# A minibinder against a Bullifex nucleosidase

The starting design is a 65-residue minibinder set against 5'-methylthioadenosine/S-adenosylhomocysteine nucleosidase from Bullifex. All structures and binding outcomes here are computed, and none has been measured.

Target sequence: MKVLVVSSDSAENALFTEDIFVRVVSGVGKENALAHTILNCTEDVDLILNVGTCGAKKGCADIFDVVGVKRVINRDADLTQFHLPQYTTLDSKRGTMGPIDISDEGLTIASSDSFASTGIEESELYDMEAYGVALAARCLKKDLIIIKGVSDIIGESLKIKDYRKLLKELAVKIHERALSEVLRRSKS

Starting binder: GHAVLVELEGDPDDDLPAEVVVHFAGEVMRLYEEAEAAASPDATEDEIDRRASRLVREELRRLAQ

In silico complex, binder last:
Amino acid sequence: MKVLVVSSDSAENALFTEDIFVRVVSGVGKENALAHTILNCTEDVDLILNVGTCGAKKGCADIFDVVGVKRVINRDADLTQFHLPQYTTLDSKRGTMGPIDISDEGLTIASSDSFASTGIEESELYDMEAYGVALAARCLKKDLIIIKGVSDIIGESLKIKDYRKLLKELAVKIHERALSEVLRRSKS
Amino acid sequence: GHAVLVELEGDPDDDLPAEVVVHFAGEVMRLYEEAEAAASPDATEDEIDRRASRLVREELRRLAQ
Repeated sequence: MKVLVVSSDSAENALFTEDIFVRVVSGVGKENALAHTILNCTEDVDLILNVGTCGAKKGCADIFDVVGVKRVINRDADLTQFHLPQYTTLDSKRGTMGPIDISDEGLTIASSDSFASTGIEESELYDMEAYGVALAARCLKKDLIIIKGVSDIIGESLKIKDYRKLLKELAVKIHERALSEVLRRSKS
Repeated sequence: GHAVLVELEGDPDDDLPAEVVVHFAGEVMRLYEEAEAAASPDATEDEIDRRASRLVREELRRLAQ
């Protein structure tokens, strides 16, 4: 099994040193995530794994939680002036590209290229890359797992020393959970 | 990743706000390692945090140019 592990930052995937993993550091935002996922996904990749931090809407998840994602929303998509549903764009074949479902279990994440200090009703989690990876996986027809660690409650601040300690702990928890999910997928 | 609102340890004369948005977890970790390496054996956690905050401010100013 060959797994492409995509994160925006090297600290998010540095622990994925097992031989099954190929690590990709995409940089920030949906465009970087999409481009670097496609460019690095060889034909023999069996699974794309997106890992990293996320913000949570207050009351929906707690700091240090590590969670699987079931649905990914493009928060920046708004063609409602043209009577399309919110979070939905047009594709090249007279269809639409809206939220992407990737699992029966987990939470919903909304990706934006802007800082998210407020939430939307449709999601619990907020990041900047997941939709880009999910769209890449759809285009490549590859299976996808998304595992995110909650680094903050959106709109609330952290002291820098608390953020440093949090990142160290989250990296370990993300690796442990994501490896478990990948191994479960390979045995079923 | 997620952009996080982070409170830096302060210098009130600095031109950056006390809270900044950070989306470079790897750089924060590297800058803390740099702050620790430069510190005397007797440095307190607060002194290391202040140096790391200064290094983050310098990096944000560099990126803004």

The binder's Gly1 hydrogen-bonds through its backbone to target Glu12, Thr53, Met128 and Glu129. Its first strand pairs with the backbone of target Leu158 and Ile160, its second rests on target Val28, Phe115 and Met128, and its first helix lies along the target helix bearing Tyr163, Arg164 and Leu167. Each step modifies the baseline, the best design so far.

## Step 1: Gly1

With arginine in place of Gly1, predicted recognition of the target is far poorer than in the baseline. Glycine sits amid backbone hydrogen bonds, probably with little room for a long side chain. The variant cannot be placed reliably and is dropped.

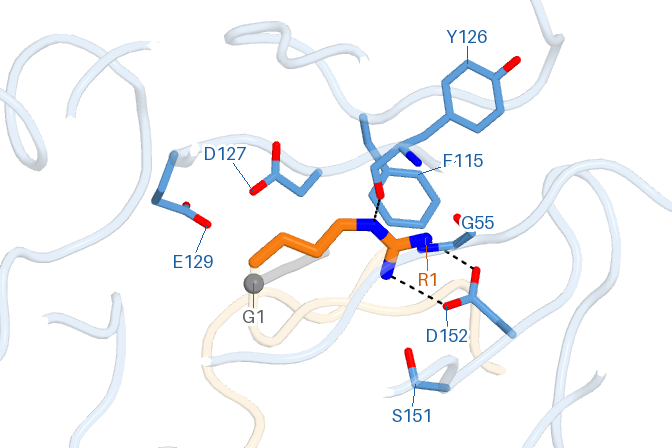
Arginine (orange) in place of Gly1 (gray), with target residues in blue, including Asp127, Glu129 and Asp152. Only one of the repeated predictions is pictured each time, with dashes for its possible hydrogen bonds; a bond that most other predictions lack is treated as absent in the text.

## Step 2: Gly1 and Asp49

Glutamate in place of Gly1 and tryptophan in place of Asp49 give a weaker predicted binder. The terminal hydrogen bonds and Asp49's contact with target Lys161 give way to an uncertain arrangement. Either replacement could be responsible, and neither is kept.

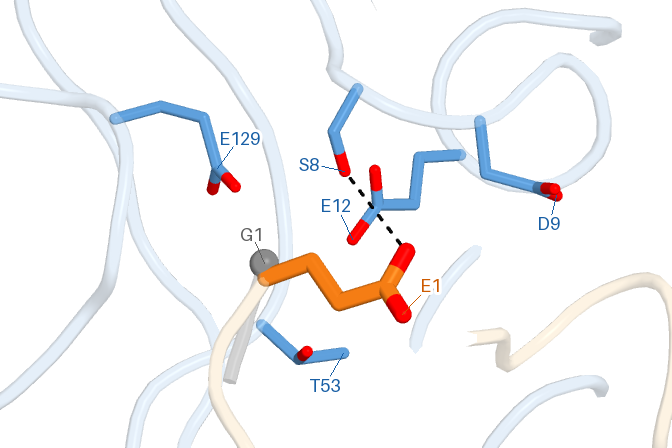
Glutamate in place of Gly1, with target Asp9, Glu12, Thr53 and Glu129.

## Step 3: His23

With phenylalanine in place of His23, the modelled complex seems more tightly bound. Histidine lies against target Val28 and Met128, yet phenylalanine finds no lasting partner. Binder Phe24 now occupies that patch, and binder Val22 meets target Phe115, suggesting that the second strand gains by shifting one residue along. This variant becomes the baseline.

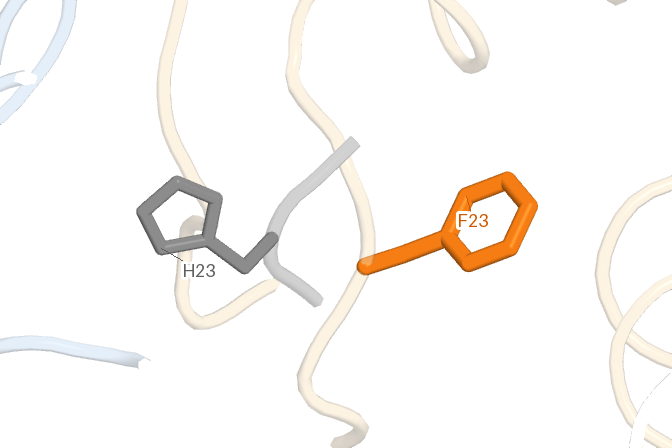
Phenylalanine in place of His23, with the old binder overlaid on the new pose and no target residue near enough to draw.

## Step 4: Val22 and Glu27

For glutamate in place of Val22 and valine in place of Glu27, predicted binding is sharply down. Val22 touches target Phe115 and Glu27 lies near target Asp9, but the variant's position is unresolved. A charge against the aromatic ring may cost more than relieving repulsion saves, though the effects are not separated. The baseline stands.

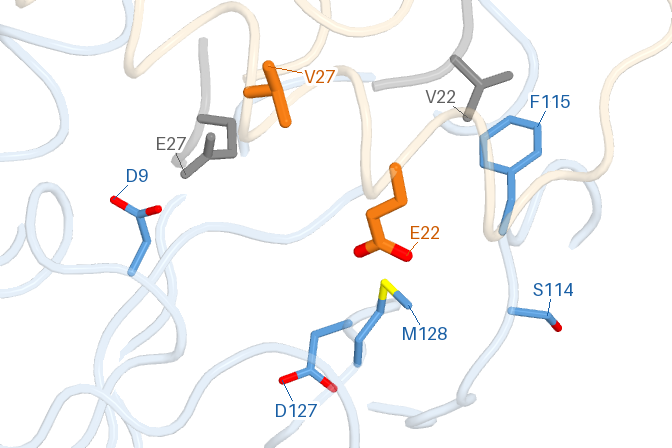
Glutamate in place of Val22 and valine in place of Glu27, overlaid on the earlier pose beside target Asp9, Phe115 and Met128.

## Step 5: Val6

With asparagine in place of Val6, computed recognition is far poorer. Valine lies against target Ile160, a nonpolar surface that probably compensates an amide poorly for lost water. No dependable binding geometry emerges, and valine stays.

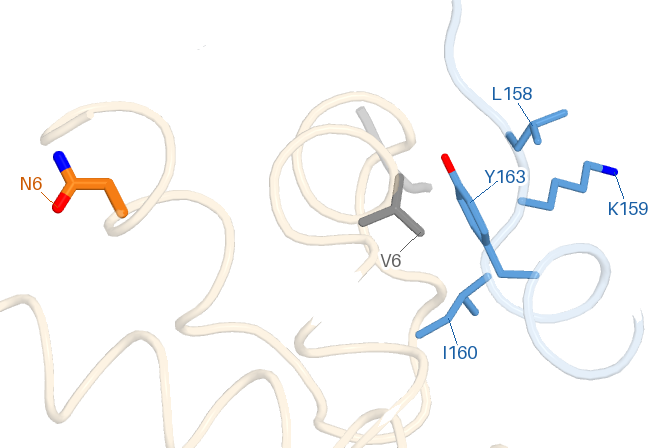
Asparagine in place of Val6, overlaid on the earlier pose beside target Ile160 and Tyr163.

## Step 6: Asp49

Lysine in place of Asp49 makes a much weaker predicted binder. Aspartate rests against target Lys161, whereas the variant has no trustworthy placement. Repulsion from target Lys161 and Arg164 is a plausible cause. Aspartate is retained.

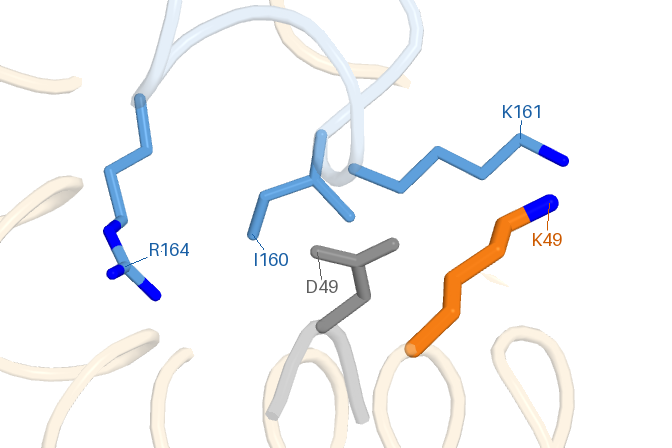
Lysine in place of Asp49, with target Ile160, Lys161 and Arg164.

## Step 7: Ala3

With valine in place of Ala3, the modelled complex seems about as tightly bound. Valine keeps the contact with target Phe115 and adds Met128, but binder Phe24 loses that methionine and binder Val4 leaves target Tyr163. These changes may cancel, and alanine stays.

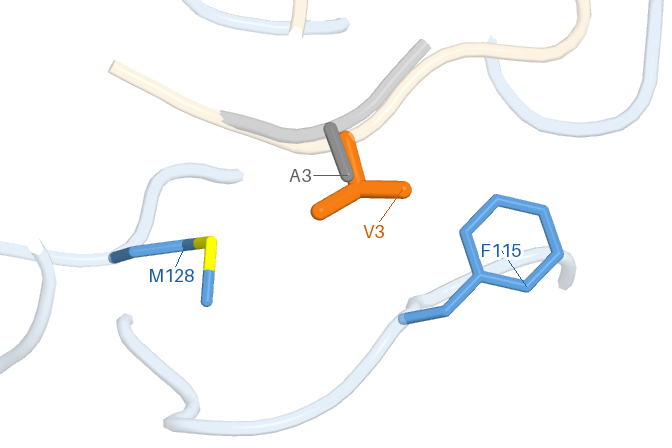
Valine in place of Ala3, with target Phe115 and Met128.

## Step 8: Glu45

For arginine in place of Glu45, predicted binding is essentially flat. Glutamate has no consistent partner here, while arginine lies against target Arg164, where repulsion may offset the added packing. The baseline is unchanged.

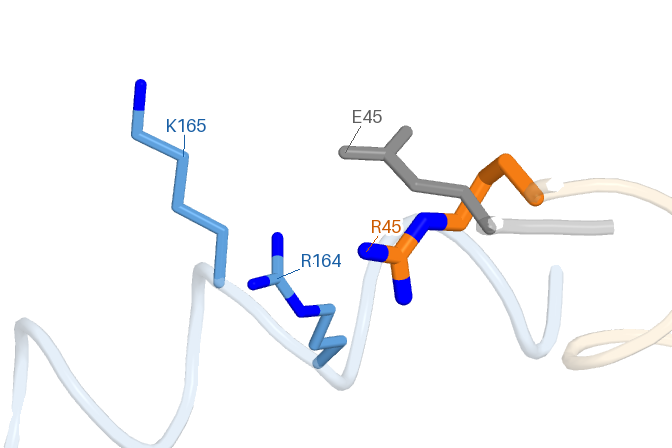
Arginine in place of Glu45, with target Arg164 and Lys165.

## Step 9: Leu5 and Glu45

With arginine in place of Leu5 and alanine in place of Glu45, predicted recognition is poorer. Arginine preserves leucine's backbone bond to target Leu158 and most of its packing, but loses target Gly155. Position 45 has no stable contact before or after. Losing leucine is therefore the likelier cause, though unproven, and both replacements are dropped.

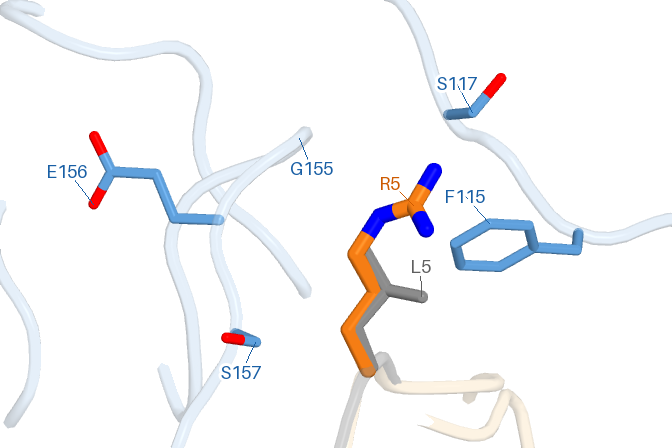
Arginine in place of Leu5, with target Phe115, Gly155, Glu156 and Ser157.

## Step 10: His2

Asparagine in place of His2 yields a stronger predicted binder. It keeps hydrogen bonds to target Thr53, Ser151 and Asp152 and adds one from its backbone to Thr53, while giving up target Gly55, Asp127 and Met128. The smaller amide may fit this polar pocket more comfortably. It joins Phe23 in the baseline.

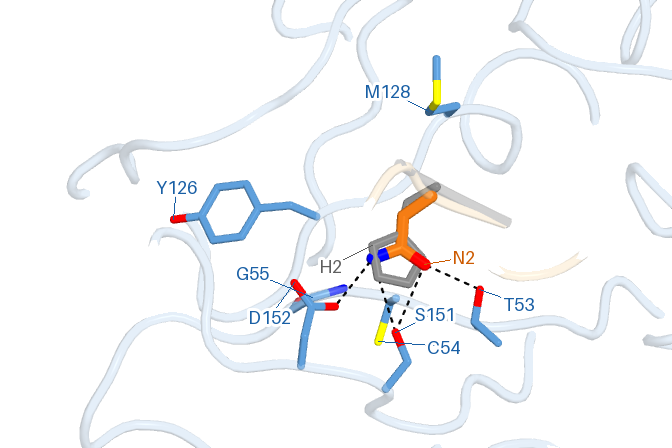
Asparagine in place of His2, with target Thr53, Cys54, Ser151 and Asp152.

## Step 11: Val4

With proline in place of Val4, the modelled complex seems more loosely bound. Both residues touch target Asp152 and Tyr163, but neighboring binder Ala3 loses target Phe115. Proline's constrained backbone may distort the strand, outweighing contacts gained elsewhere. Valine remains.

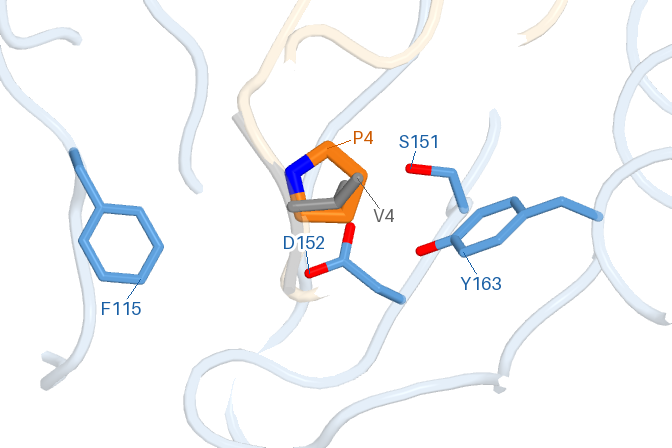
Proline in place of Val4, with target Phe115, Asp152 and Tyr163.

## Step 12: Glu33

For arginine in place of Glu33, computed binding falls steeply. Glutamate only grazes target Arg164, yet the variant cannot be positioned with confidence. Positive charge beside this basic helix is probably unfavorable, and the replacement is discarded.

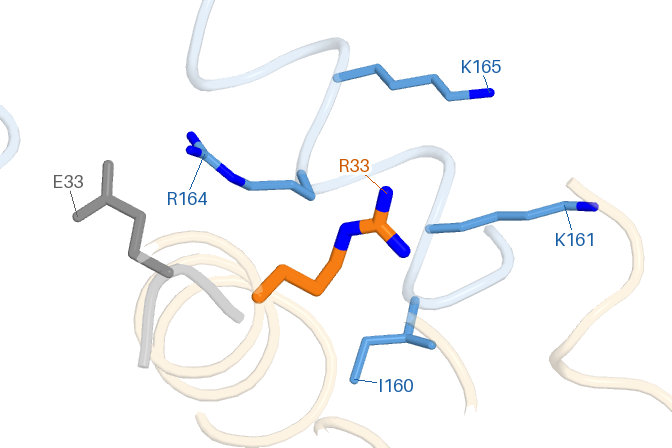
Arginine in place of Glu33, overlaid on the earlier pose beside target Lys161, Arg164 and Lys165.

## Step 13: Asp49

With asparagine in place of Asp49, predicted recognition is poorer. Asparagine still touches target Lys161 and even hydrogen-bonds to its backbone. Together with the lysine result, this suggests that negative charge matters here beyond shape alone. The baseline keeps aspartate.

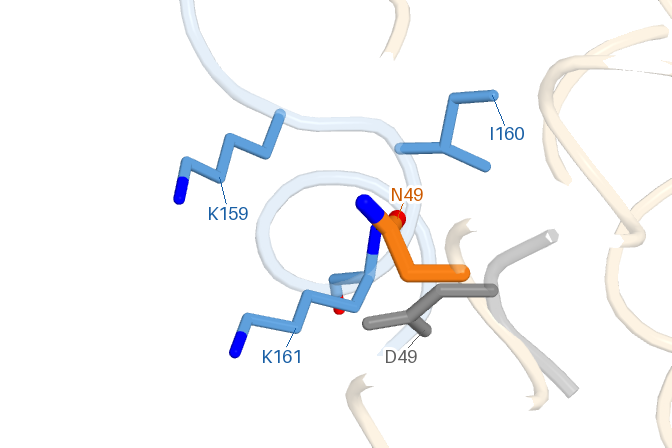
Asparagine in place of Asp49, with target Lys159, Ile160 and Lys161.

## Step 14: Phe24 and Ala52

Leucine in place of Phe24 and phenylalanine in place of Ala52 produce a weaker predicted binder. Position 24 keeps target Val28 but loses Met128. Position 52, formerly just brushing target Ile160, reaches Tyr163, while binder Val4 and Val6 lose packing. Lost aromatic coverage or crowding could be responsible, and neither replacement is kept.

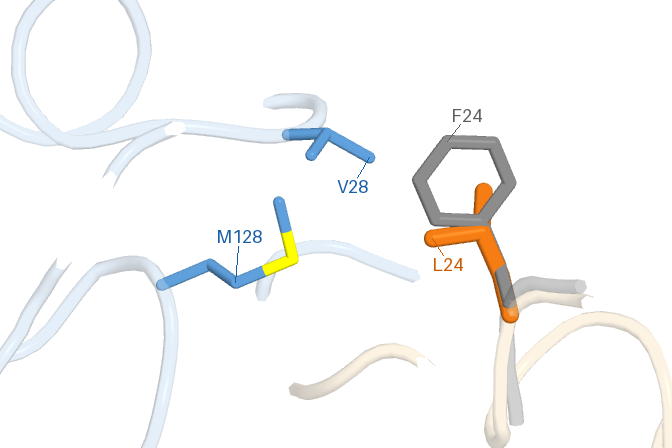
Leucine in place of Phe24, with target Val28 and Met128.

## Step 15: Ala3

With aspartate in place of Ala3, the modelled complex seems looser. Contact with target Phe115 persists, so lost packing offers no explanation. Since valine is tolerated, the likely cost is a charge against a nonpolar ring. Alanine stays.

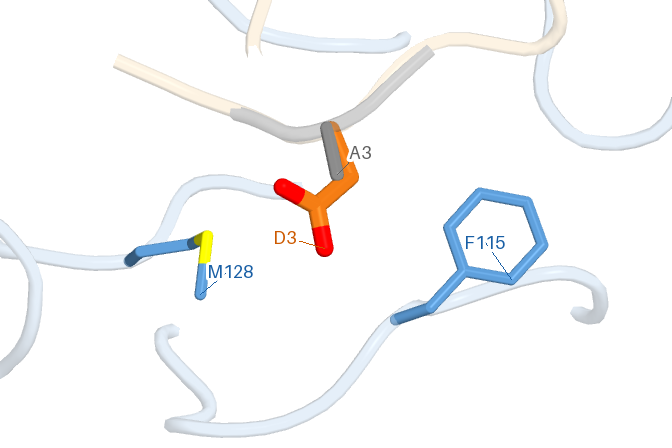
Aspartate in place of Ala3, with target Phe115 and Met128.

## Step 16: Glu7 and Glu33

For arginine in place of Glu7 and aspartate in place of Glu33, predicted binding is far down. Arginine keeps the backbone pairing and contact with target Lys159, but loses Ser157 and packing against Leu158. Aspartate turns a marginal contact with target Arg164 into a salt bridge. Repulsion from Lys159 may dominate, though neither replacement is tested alone. Both are dropped.

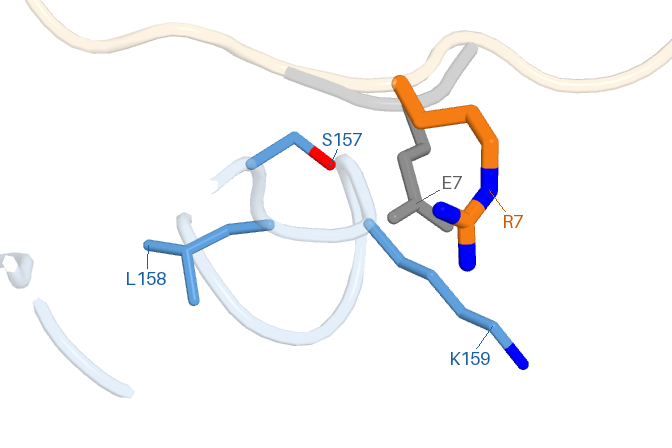
Arginine in place of Glu7, with target Ser157, Leu158 and Lys159.

## Step 17: Ala18 and Val28

With proline in place of Ala18 and leucine in place of binder Val28, predicted recognition is greatly improved. Valine scarcely reaches target Ile160 and Tyr163, whereas leucine settles against both and against Leu167. Binder Arg30 also gains a salt bridge to target Asp9, although binder Glu7 loses some contacts.

Position 18 has no persistent target contact in either form. Fuller hydrophobic packing is the visible explanation, but proline may contribute by stiffening its loop. Both replacements enter the baseline.

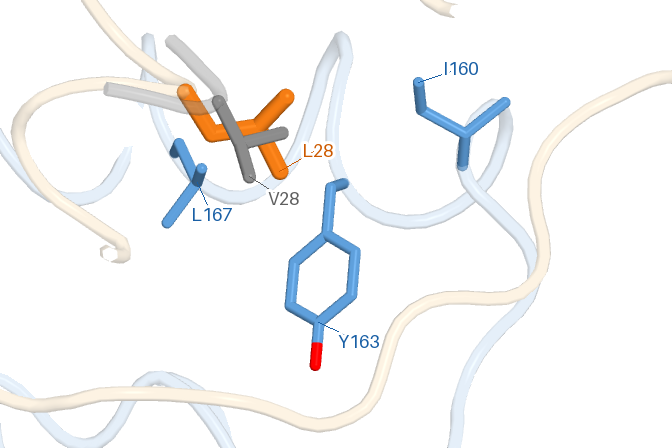
Leucine in place of binder Val28, with target Ile160, Tyr163 and Leu167.

## Step 18: Ala25

Isoleucine in place of Ala25 gives a weaker predicted binder. It extends alanine's contact with target Thr53 to Ser151, Tyr163 and Leu167. However, binder Asn2 loses its backbone bond and packing with Thr53, and binder Arg30 loses its salt bridge. The extra bulk appears to displace more useful interactions, and alanine stays.

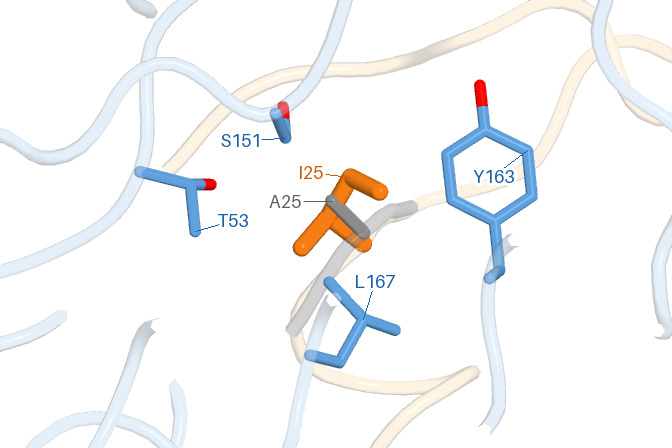
Isoleucine in place of Ala25, with target Thr53, Ser151, Tyr163 and Leu167.

## What the target wants from a binder

The best design comes from step 17 and carries Asn2, Pro18, Phe23 and Leu28. It is predicted to bind far better than the start, with a confidently modelled interface.

Final binder: GNAVLVELEGDPDDDLPPEVVVFFAGELMRLYEEAEAAASPDATEDEIDRRASRLVREELRRLAQ

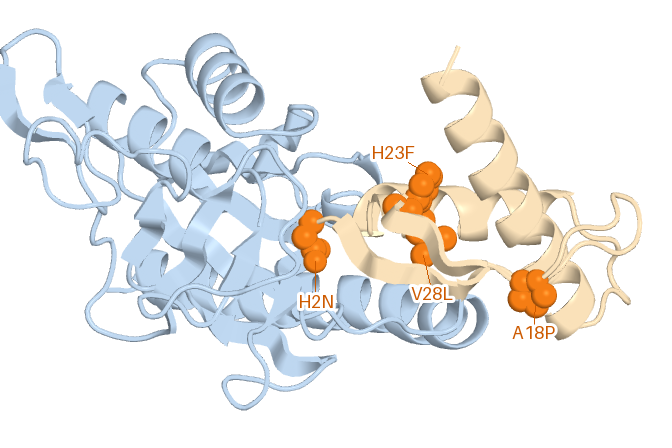
The final complex, with the target pale blue, the binder pale orange and side chains that differ from the start as orange spheres.

The predictions favor a compact binder tip, with Gly1 bonding through its backbone and Asn2 reaching target Thr53, Ser151 and Asp152. Behind it, they favor a strand paired with target Leu158 and Ile160 and carrying nonpolar side chains at positions 3 to 6. Binder Val22 and Phe24 cover target Phe115, Val28 and Met128, apparently helped indirectly by Phe23.

On the binder's helices, the favored design keeps position 25 small and sets Leu28, Met29 and Tyr32 against the surface around target Ile160, Tyr163 and Leu167. Acidic side chains at binder positions 33 and 49 appear to suit target Lys161 and Arg164, while position 45 is more tolerant.

The predictions discourage bulk at binder positions 1 and 25, proline at 4, charged or polar groups at 3 and 6, and positive charge at 33 and 49. They favor added contacts chiefly when the tip and strand remain seated.